# A nanobody against ribosomal protein uL10

## The target and its site

The target is large ribosomal subunit protein uL10 from the Parcubacteria group, possibly a single domain of it. The binder is a 117-residue nanobody, numbered sequentially along its chain rather than by an antibody scheme.

Target sequence: MPLTKEKKQEIVKDLDEKIKKQKAMIFVNFKGLKMDEISKLRSELRKSDAGFTVFKKTLMNIAFKNNQIDVDAKELKEEVGVVFGFSDPISPAKIAYNFSKDNPNLKIVSGFMDGSVISEEQVLELAKLPSREELLGKLVGTIQAPISGFVAVLEGNIKGLIYTLKQVKS

Starting design: DVQLVESGGGVVQPGGSLRLSCVASGYTYFFLGRGWYRQAPGKEREKVAHIFYNGTANYADSAKGRFTISRDESKNTVYLQMNSLRPEDTAAYYCRALEFVPLQPYWGQGTLVTVSS

Structure prediction before any mutation:
């Protein structure tokens, strides 16, 4: 018996939950990428609360429609995967970009951030912004402003963001 | 606390123009993105226009060619210039902003736009 309707529905449900939790999605072509290279990519992504997942394009389109995302996975040509970032929109873009420099079979195609589709060029610009960790280091070392207040705001907003994600549901 | 205050709504005849403004205050750093959404009675809220931190703008199909999003960073204001208005543009228009640090979205209270003869 081939893949059942119930199994397809489970896959779409999982994808729906990831799309609802994400802060950014980076769409990549991974044709020719070797298994050990994919494992390396996944390892780097895990360090930043991110992941790399491959889905059939038809199941992606169902999930994109469910979440009002104006992306047609069929137009992303060839083998397409999604790099999800769950904590911030910068880390997944940086990791994908840096990985693509050393592994030419991973190619950035486009992305989705702050409710909008973004081009490959916009993903590359996003990758050049400081991460939250880098920004915290720069602010502590460069700006003498109320450091304790800054840290408290970040901690409060991270907790508030987690609470908000739980309230919004998938 | 971030506050977004919209203004510039009103009643206008078809073919007319309006300029919406959204002034932001109480943010710590900058916004990754700001945009305009609208909700007509009985419909879901939909994106109209969005501008990223780098100035790149995106538009819904319904707004392309008629609406222009822009910003004035010196006044912490984002604008929506709406031209060639149609009765179907009648809605409450909301400003939304995504602050970078903390990573959190904020909404304004809305401003009403009515397009009728």
């Amino acid at each position: 018996m081939p893949l059942t309707k119930e199994k397809k529905q489970e896959i779409v449900k999982d994808l729906d939950e990831k799309i609802k939790k994400q802060k950014a999605m980076i769409f990549v072509n991974f044709k020719g990428l070797k298994m050990d290279e994919i494992s390396k990519l996944r390892s780097e992504l895990r360090k930043s609360d991110a992941g790399f997942t491959v889905f059939k394009k038809t199941l992606m389109n169902i999930a994109f429609k469910n979440n009002q995302i104006d992306v047609d996975a069929k137009e992303l040509k060839e083998e397409v995967g999604v790099v999800f970032g769950f904590s911030d929109p910068i880390s997944p873009a940086k990791i994908a970009y840096n990985f693509s420099k050393d592994n030419p079979n991973l190619k950035i195609v486009s992305g989705f951030m702050d409710g909008s589709v973004i081009s490959e060029e916009q993903v590359l610009e996003l990758a050049k912004l400081p991460s939250r960790e880098e920004l915290l280091g720069k602010l502590v070392g460069t700006i003498q402003a109320p450091i304790s207040g800054f840290v408290a705001v970040l901690e409060g907003n991270i907790k508030g963001l987690i609470y908000t994600l739980k309230q919004v549901k998938s | 606390d971030v506050q977004l205050v919209e203004s510039g709504g009103g009643v206008v005849q078809p073919g007319g123009s309006l300029r919406l403004s959204c002034v932001a205050s109480g943010y710590t750093y900058f916004f990754l993105g700001r945009g305009w959404y609208r909700q007509a009675p009985g419909k879901e809220r939909e994106k109209v226009a969005h501008i990223f931190y780098n100035g790149t703008a995106n538009y819904a199909d319904s707004a392309k060619g008629r609406f222009t999003i822009s910003r004035d960073e010196s006044k912490n204001t984002v604008y929506l210039q709406m031209n060639s208005l149609r009765p179907e543009d009648t809605a409450a228009y909301y400003c939304r902003a995504l602050e970078f640090v903390p990573l959190q979205p904020y909404w304004g209270q809305g401003t009403l736009v009515t397009v009728s003869s």

The site includes the target's M113, S116 and I118 in strands, D114 in the loop between them, and a helix bearing Q122, E125 and L126 that leads to L129. Target P89, I90 and L135 offer further nonpolar surface. Every structure here is modelled, and every verdict on binding comes from a computed assessment of the interface, not a measurement.

## CDR1 and CDR3 around target D114

Carrying G33→Q in CDR1, the binder is predicted to be impaired in binding relative to the starting design. The glycine only grazes target D114, and the glutamine variant cannot be placed reliably on the target. The added side chain may not fit in this setting. The starting sequence remains the working design.

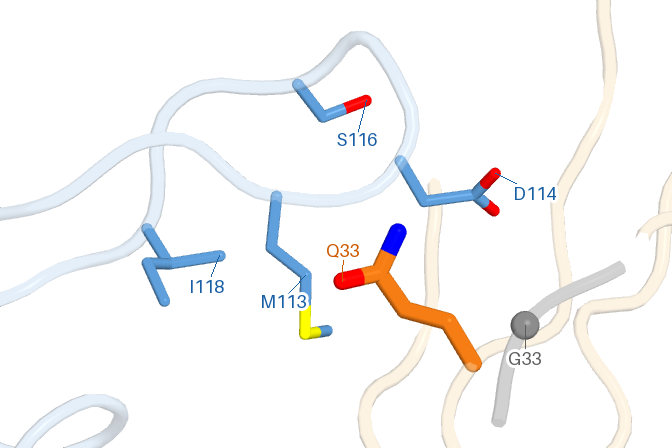
G33→Q near target M113, D114, S116 and I118, with the old side chain gray, the new one orange and target residues blue. Here and below, any dashes link polar atoms that lie close in one sampled model; the text goes by what most predictions agree on, which may be fewer bonds.

Swap in L98→I in CDR3 and the modelled binder ends up weaker. Leucine rests against target D114, whereas the isoleucine variant has no dependable pose. Since the two residues are isomers, shape appears to matter here as well as hydrophobicity. Leucine stays.

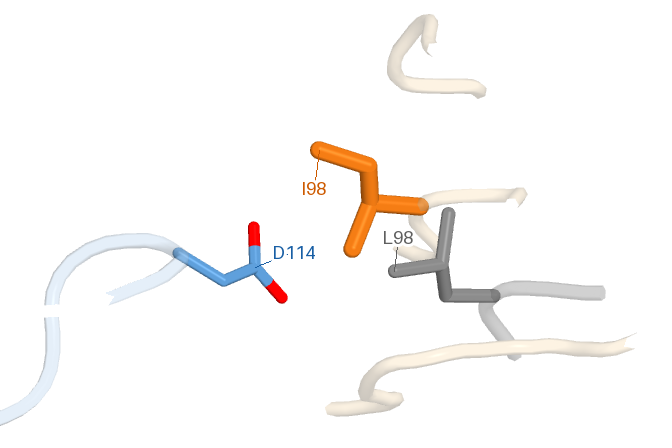
L98→I beside target D114.

With L98→Q, predicted affinity for the target decreases. A polar amide takes the place of the leucine lying against target D114, and no convincing complex emerges. The position may need nonpolar surface even though it faces an acid. The replacement is dropped.

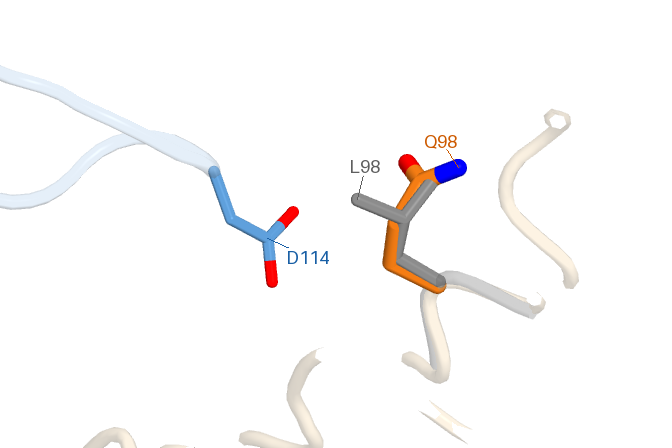
L98→Q beside target D114, with the variant laid onto the earlier design's pose.

Carrying G33→Q/L98→F, the binder is improved in computed binding. The pose shifts: Q33 now lies against target M113, and F98 covers both M113 and D114. Binder L32 also reaches M113, while H50 and T56 gain hydrogen bonds to target S116 and Q122, respectively.

Methionine's flexible, nonpolar side chain is a good partner for an aromatic ring. Because Q33 alone is unfavorable, F98 seems to provide a setting that accommodates it, although F98 is not tested by itself. This variant becomes the working design.

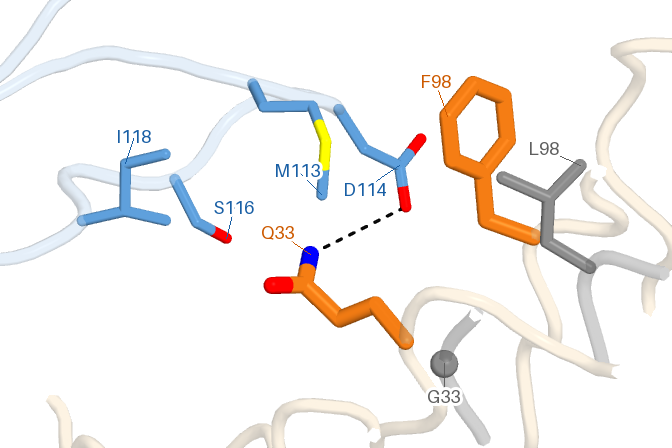
G33→Q/L98→F against target M113, D114, S116 and I118.

Swap in Y53→K/F98→Q/P102→W/Y106→W and the result is expected to be a much weaker binder. No reliable pose is found. The variant removes the rings that meet target E125, L129, M113 and D114, and puts bulky tryptophans at two CDR3 positions near target K159. Any of these could contribute, and none is kept.

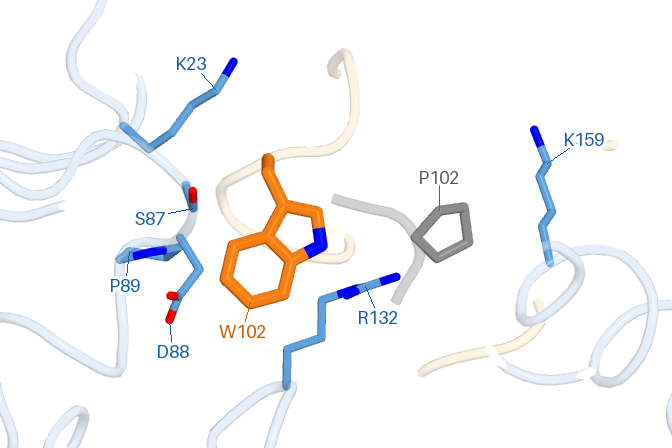
P102→W near target K23, P89, R132 and K159, with the variant laid onto the earlier design's pose.

## CDR2 and CDR3 along target Q122 to L135

With Y53→F in CDR2, affinity will probably increase. Tyrosine makes a hydrogen bond to the backbone of target E125 and lies against E125 and L129. Phenylalanine gives up the bond, keeps the packing and adds target L126. Binder N54 and F100 also settle against target E125 and R132, respectively.

Only a hydroxyl is removed, which suggests that this leucine-lined patch rewards nonpolar contact more than that hydrogen bond. F53 is carried forward.

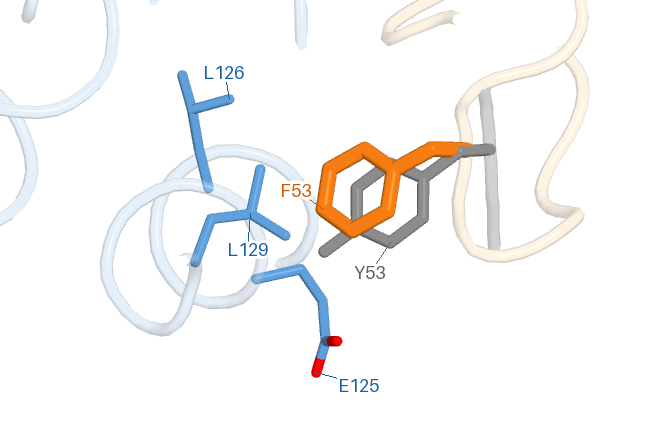
Y53→F against target E125, L126 and L129.

Carrying N54→T/F100→Y, the binder is predicted to improve on the working design. T54 keeps asparagine's contact with target E125 and adds a hydrogen bond to it. In CDR3, Y100 retains target I90 and exchanges packing on R132 and L135 for hydrogen bonds to the backbone of P130 and R132.

Binder K47, in the framework, gains a bond to target S116, while T56 and N58 lose theirs to Q122. Both new hydroxyls have acceptors within reach, but their contributions cannot be separated. Both replacements are kept.

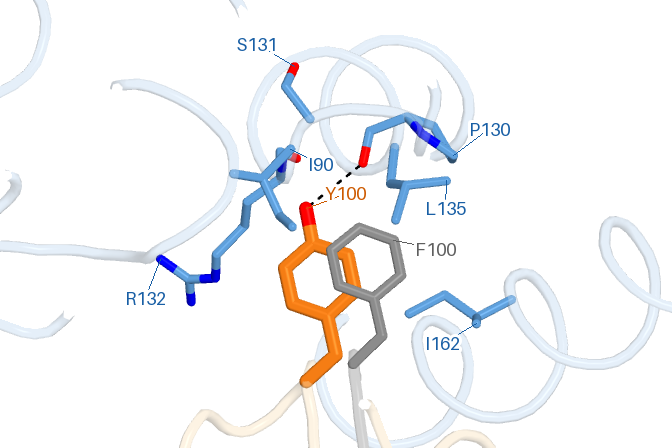
F100→Y among target I90, P130, R132 and L135.

Swap in F52→D/F53→K/R96→K/F98→G and modelled binding ends up far weaker, with no trustworthy pose. Charges replace the CDR2 rings that cover target Q122, E125, L126 and L129, and glycine removes the ring over M113. Lysine preserves the charge of R96 but perhaps not the geometry of its salt bridge to target D114. Lost packing is a plausible cause, and the variant is set aside.

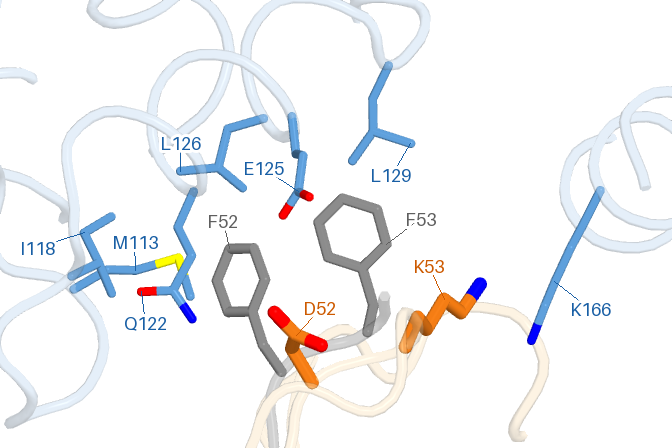
F52→D and F53→K near target Q122, E125, L126 and L129, with the variant laid onto the earlier design's pose.

With Q104→R, predicted affinity stays about where it is. Neither residue at this CDR3 position holds a lasting contact with the target, so the added charge apparently finds no partner. The working design keeps Q104.

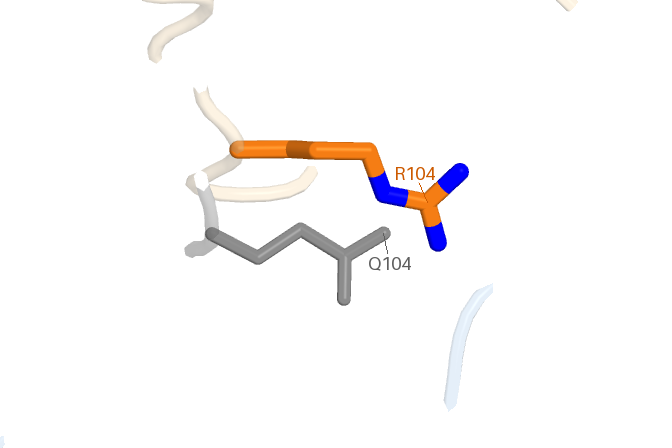
Q104→R, with no target residue close enough to be drawn.

Carrying F52→H, the binder is severely impaired in computed binding. Phenylalanine spans target Q122, E125 and L126, whereas histidine holds only Q122, to which it forms a hydrogen bond. The pose moves and binder Q33 gains a bond to the backbone of target D114. However, binder K47 and T54 lose their bonds to target S116 and E125, and F98 leaves M113.

The smaller, more polar ring probably covers too little of the helix to hold the binder in position. F52 stays.

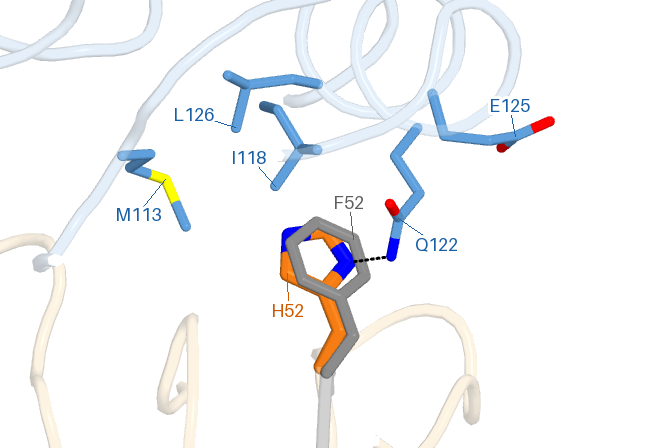
F52→H beside target Q122, E125 and L126.

## The flanks of CDR3 and their CDR2 neighbors

Swap in F53→I/F98→Y/P102→R/L103→V and the binder is expected to end up much weaker. In a shifted pose, I53 keeps only target L129, and Y98 keeps D114 but loses M113. V103 retains target K23 and trades P89 for D88 and R132, while position 102 makes no stable contact before or after.

Binder F30 moves from target L129 to L135, and Q33 loses a bond to S116. New packing by binder L32 and Y100 evidently does not compensate. Thinner coverage of target M113 and L126 may explain the result, but no replacement is isolated and none is retained.

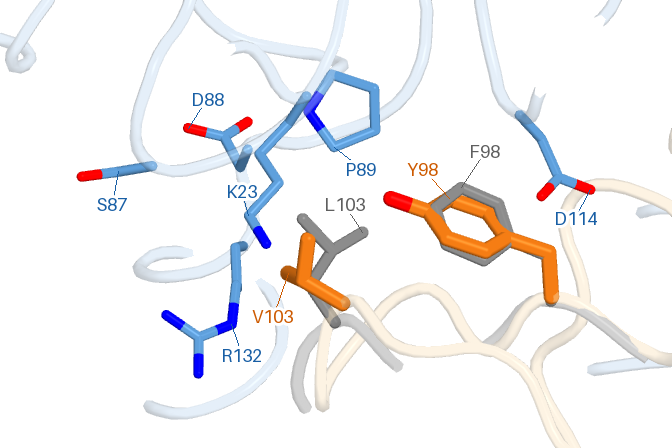
L103→V and F98→Y near target K23, D88, P89, D114 and R132, with the old binder laid onto the new pose.

With N58→Y/F98→D, predicted affinity falls sharply and the complex cannot be modelled with confidence. N58 in CDR2 only brushes target Q122, while F98 sits on M113 and D114. Aspartate would remove that packing and bring a negative charge next to another. This is the likelier cause, although the bulk of Y58 may contribute. The working design is unchanged.

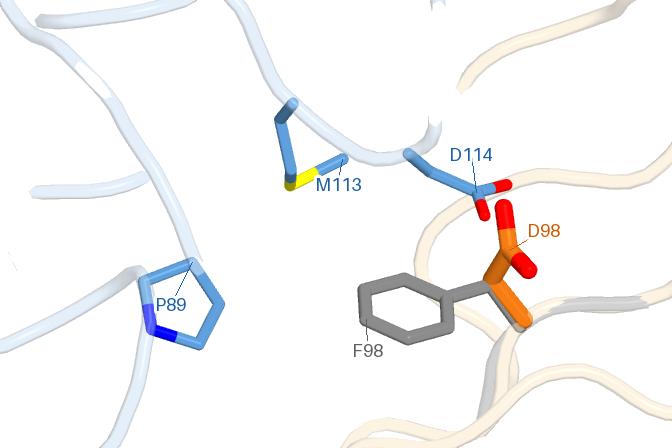
F98→D near target P89, M113 and D114, with the variant laid onto the earlier design's pose.

Carrying E99→D/L103→F, the binder is essentially unchanged in predicted binding. D99 forms a salt bridge with target K159, where glutamate has no steady partner. L103 rests on target K23 and P89, while F103 spreads over D88, P89 and I90 and bonds to K23 through its own backbone.

Binder Y106 also bonds to target K159, and Y100 gains L129 but loses its bond to the R132 backbone. The contacts do not explain why these additions bring no benefit. The pair is not adopted.

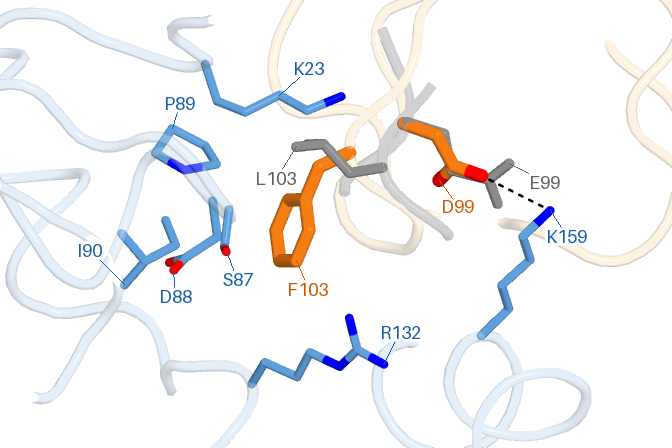
L103→F and E99→D near target K23, D88, P89, I90 and K159.

## CDR2 around target Q122

Swap in T56→S and the modelled variant binds about as well as the working design. Threonine scarcely reaches target Q122, whereas serine forms a hydrogen bond to it, as does binder N58. Such bonds may do little more than replace bonds to water. T56 remains.

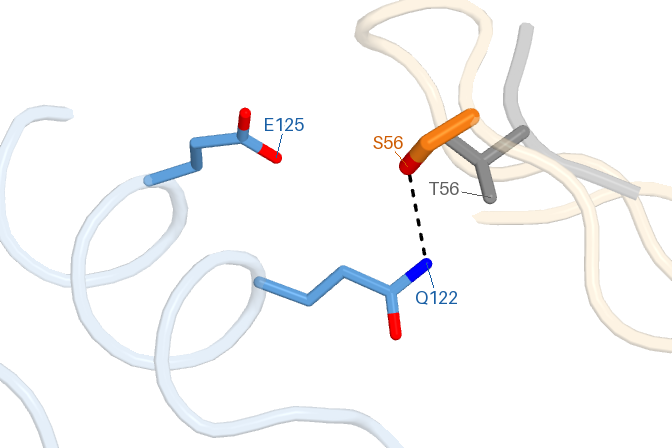
T56→S beside target Q122 and E125.

With F52→Y/T56→S/V101→G/L103→F, affinity is expected to increase. The pose shifts, and Y52 keeps target Q122 and E125, adds I118 and forms a hydrogen bond to the Q122 backbone. It leaves target L126, which binder L32 now covers. S56, like threonine, only skims Q122.

In CDR3, G101 gives up valine's contact with target I158. F103 again lies over target D88, P89 and I90 with a backbone bond to K23, and Y100 loses its bond to the R132 backbone. S56 and F103 both appear in earlier neutral variants, so the gain may come from Y52, from a more flexible loop at G101, or from the combination. All four enter the working design.

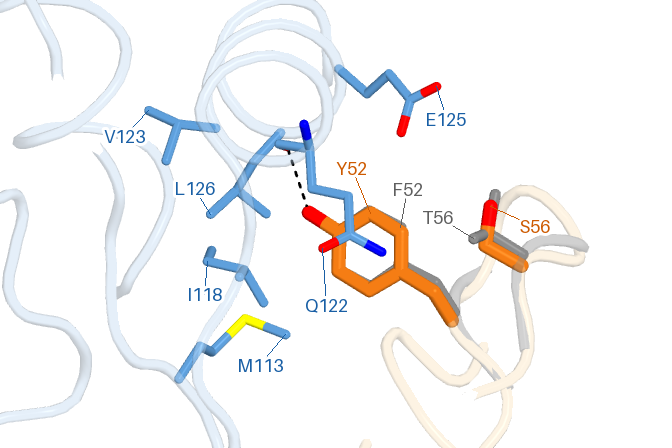
F52→Y and T56→S near target I118, Q122, E125 and L126.

Carrying H50→G/F53→M/E99→L/Y100→S, the binder is predicted to be greatly impaired, and it has no credible pose. H50 and E99 make only marginal contact with target S116 and K159, respectively. F53, by contrast, covers target E125, L126 and L129, and Y100 covers I90, L129, P130 and L135 while bonding to the P130 backbone. Losing these rings is the most plausible explanation, though it is not isolated. The variant is discarded.

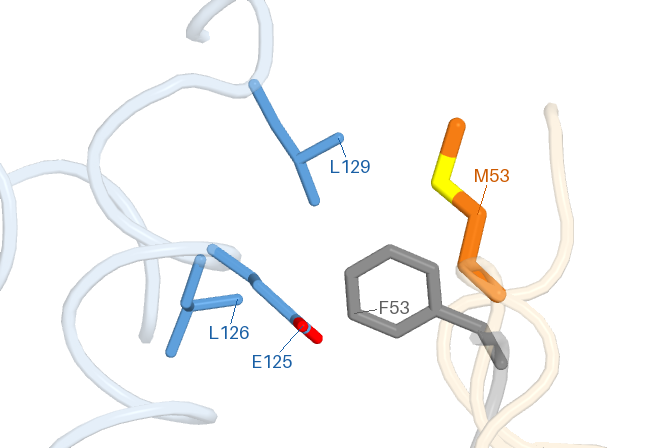
F53→M against target E125, L126 and L129.

## The complete interface

The best design overall carries G33→Q/F52→Y/F53's precursor change Y53→F/N54→T/T56→S/L98→F/F100→Y/V101→G/L103→F. It is predicted to bind far better than the starting design, and its interface is modelled with confidence.

Final design: DVQLVESGGGVVQPGGSLRLSCVASGYTYFFLQRGWYRQAPGKEREKVAHIYFTGSANYADSAKGRFTISRDESKNTVYLQMNSLRPEDTAAYYCRAFEYGPFQPYWGQGTLVTVSS

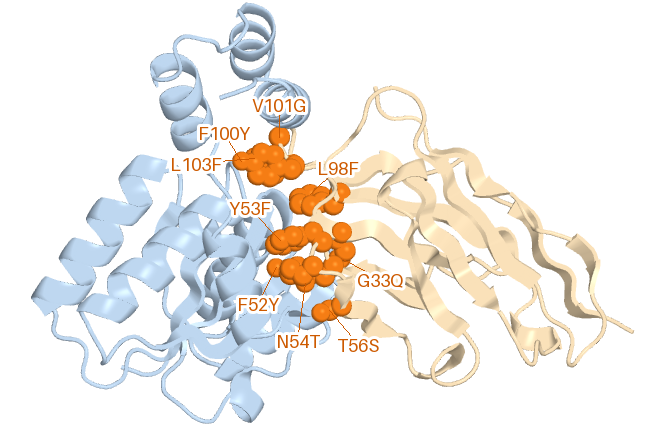
The whole final complex, with the target pale blue, the binder pale orange and the side chains that differ from the start as orange spheres.

## What the target wants

The predictions favor aromatic coverage of the target's nonpolar patches. Binder F98 covers target M113 and D114, and F53 covers E125, L126 and L129, where phenylalanine outperforms tyrosine. Position 52 favors phenylalanine or tyrosine against the helix at target Q122. Y100 and F103 meet the surface around target I90, though neither is tested alone, and F30 and L32 extend the coverage of target L129, L126 and M113.

Polar anchors accompany this packing. Binder R96 forms a salt bridge with target D114, K47 bonds to the G115 backbone and S116, and T54 bonds to E125. Q33 bonds to target D114 and S116, but is favored only in designs that also carry F98.

The models argue against histidine at binder position 52 and against isoleucine or glutamine at 98. Charged residues at 52, 53 or 98 and serine at 100 also look risky, although they occur only in combinations. Extra polar contacts with target Q122 or K159 bring no predicted gain unaided, so preserving the aromatic packing comes first.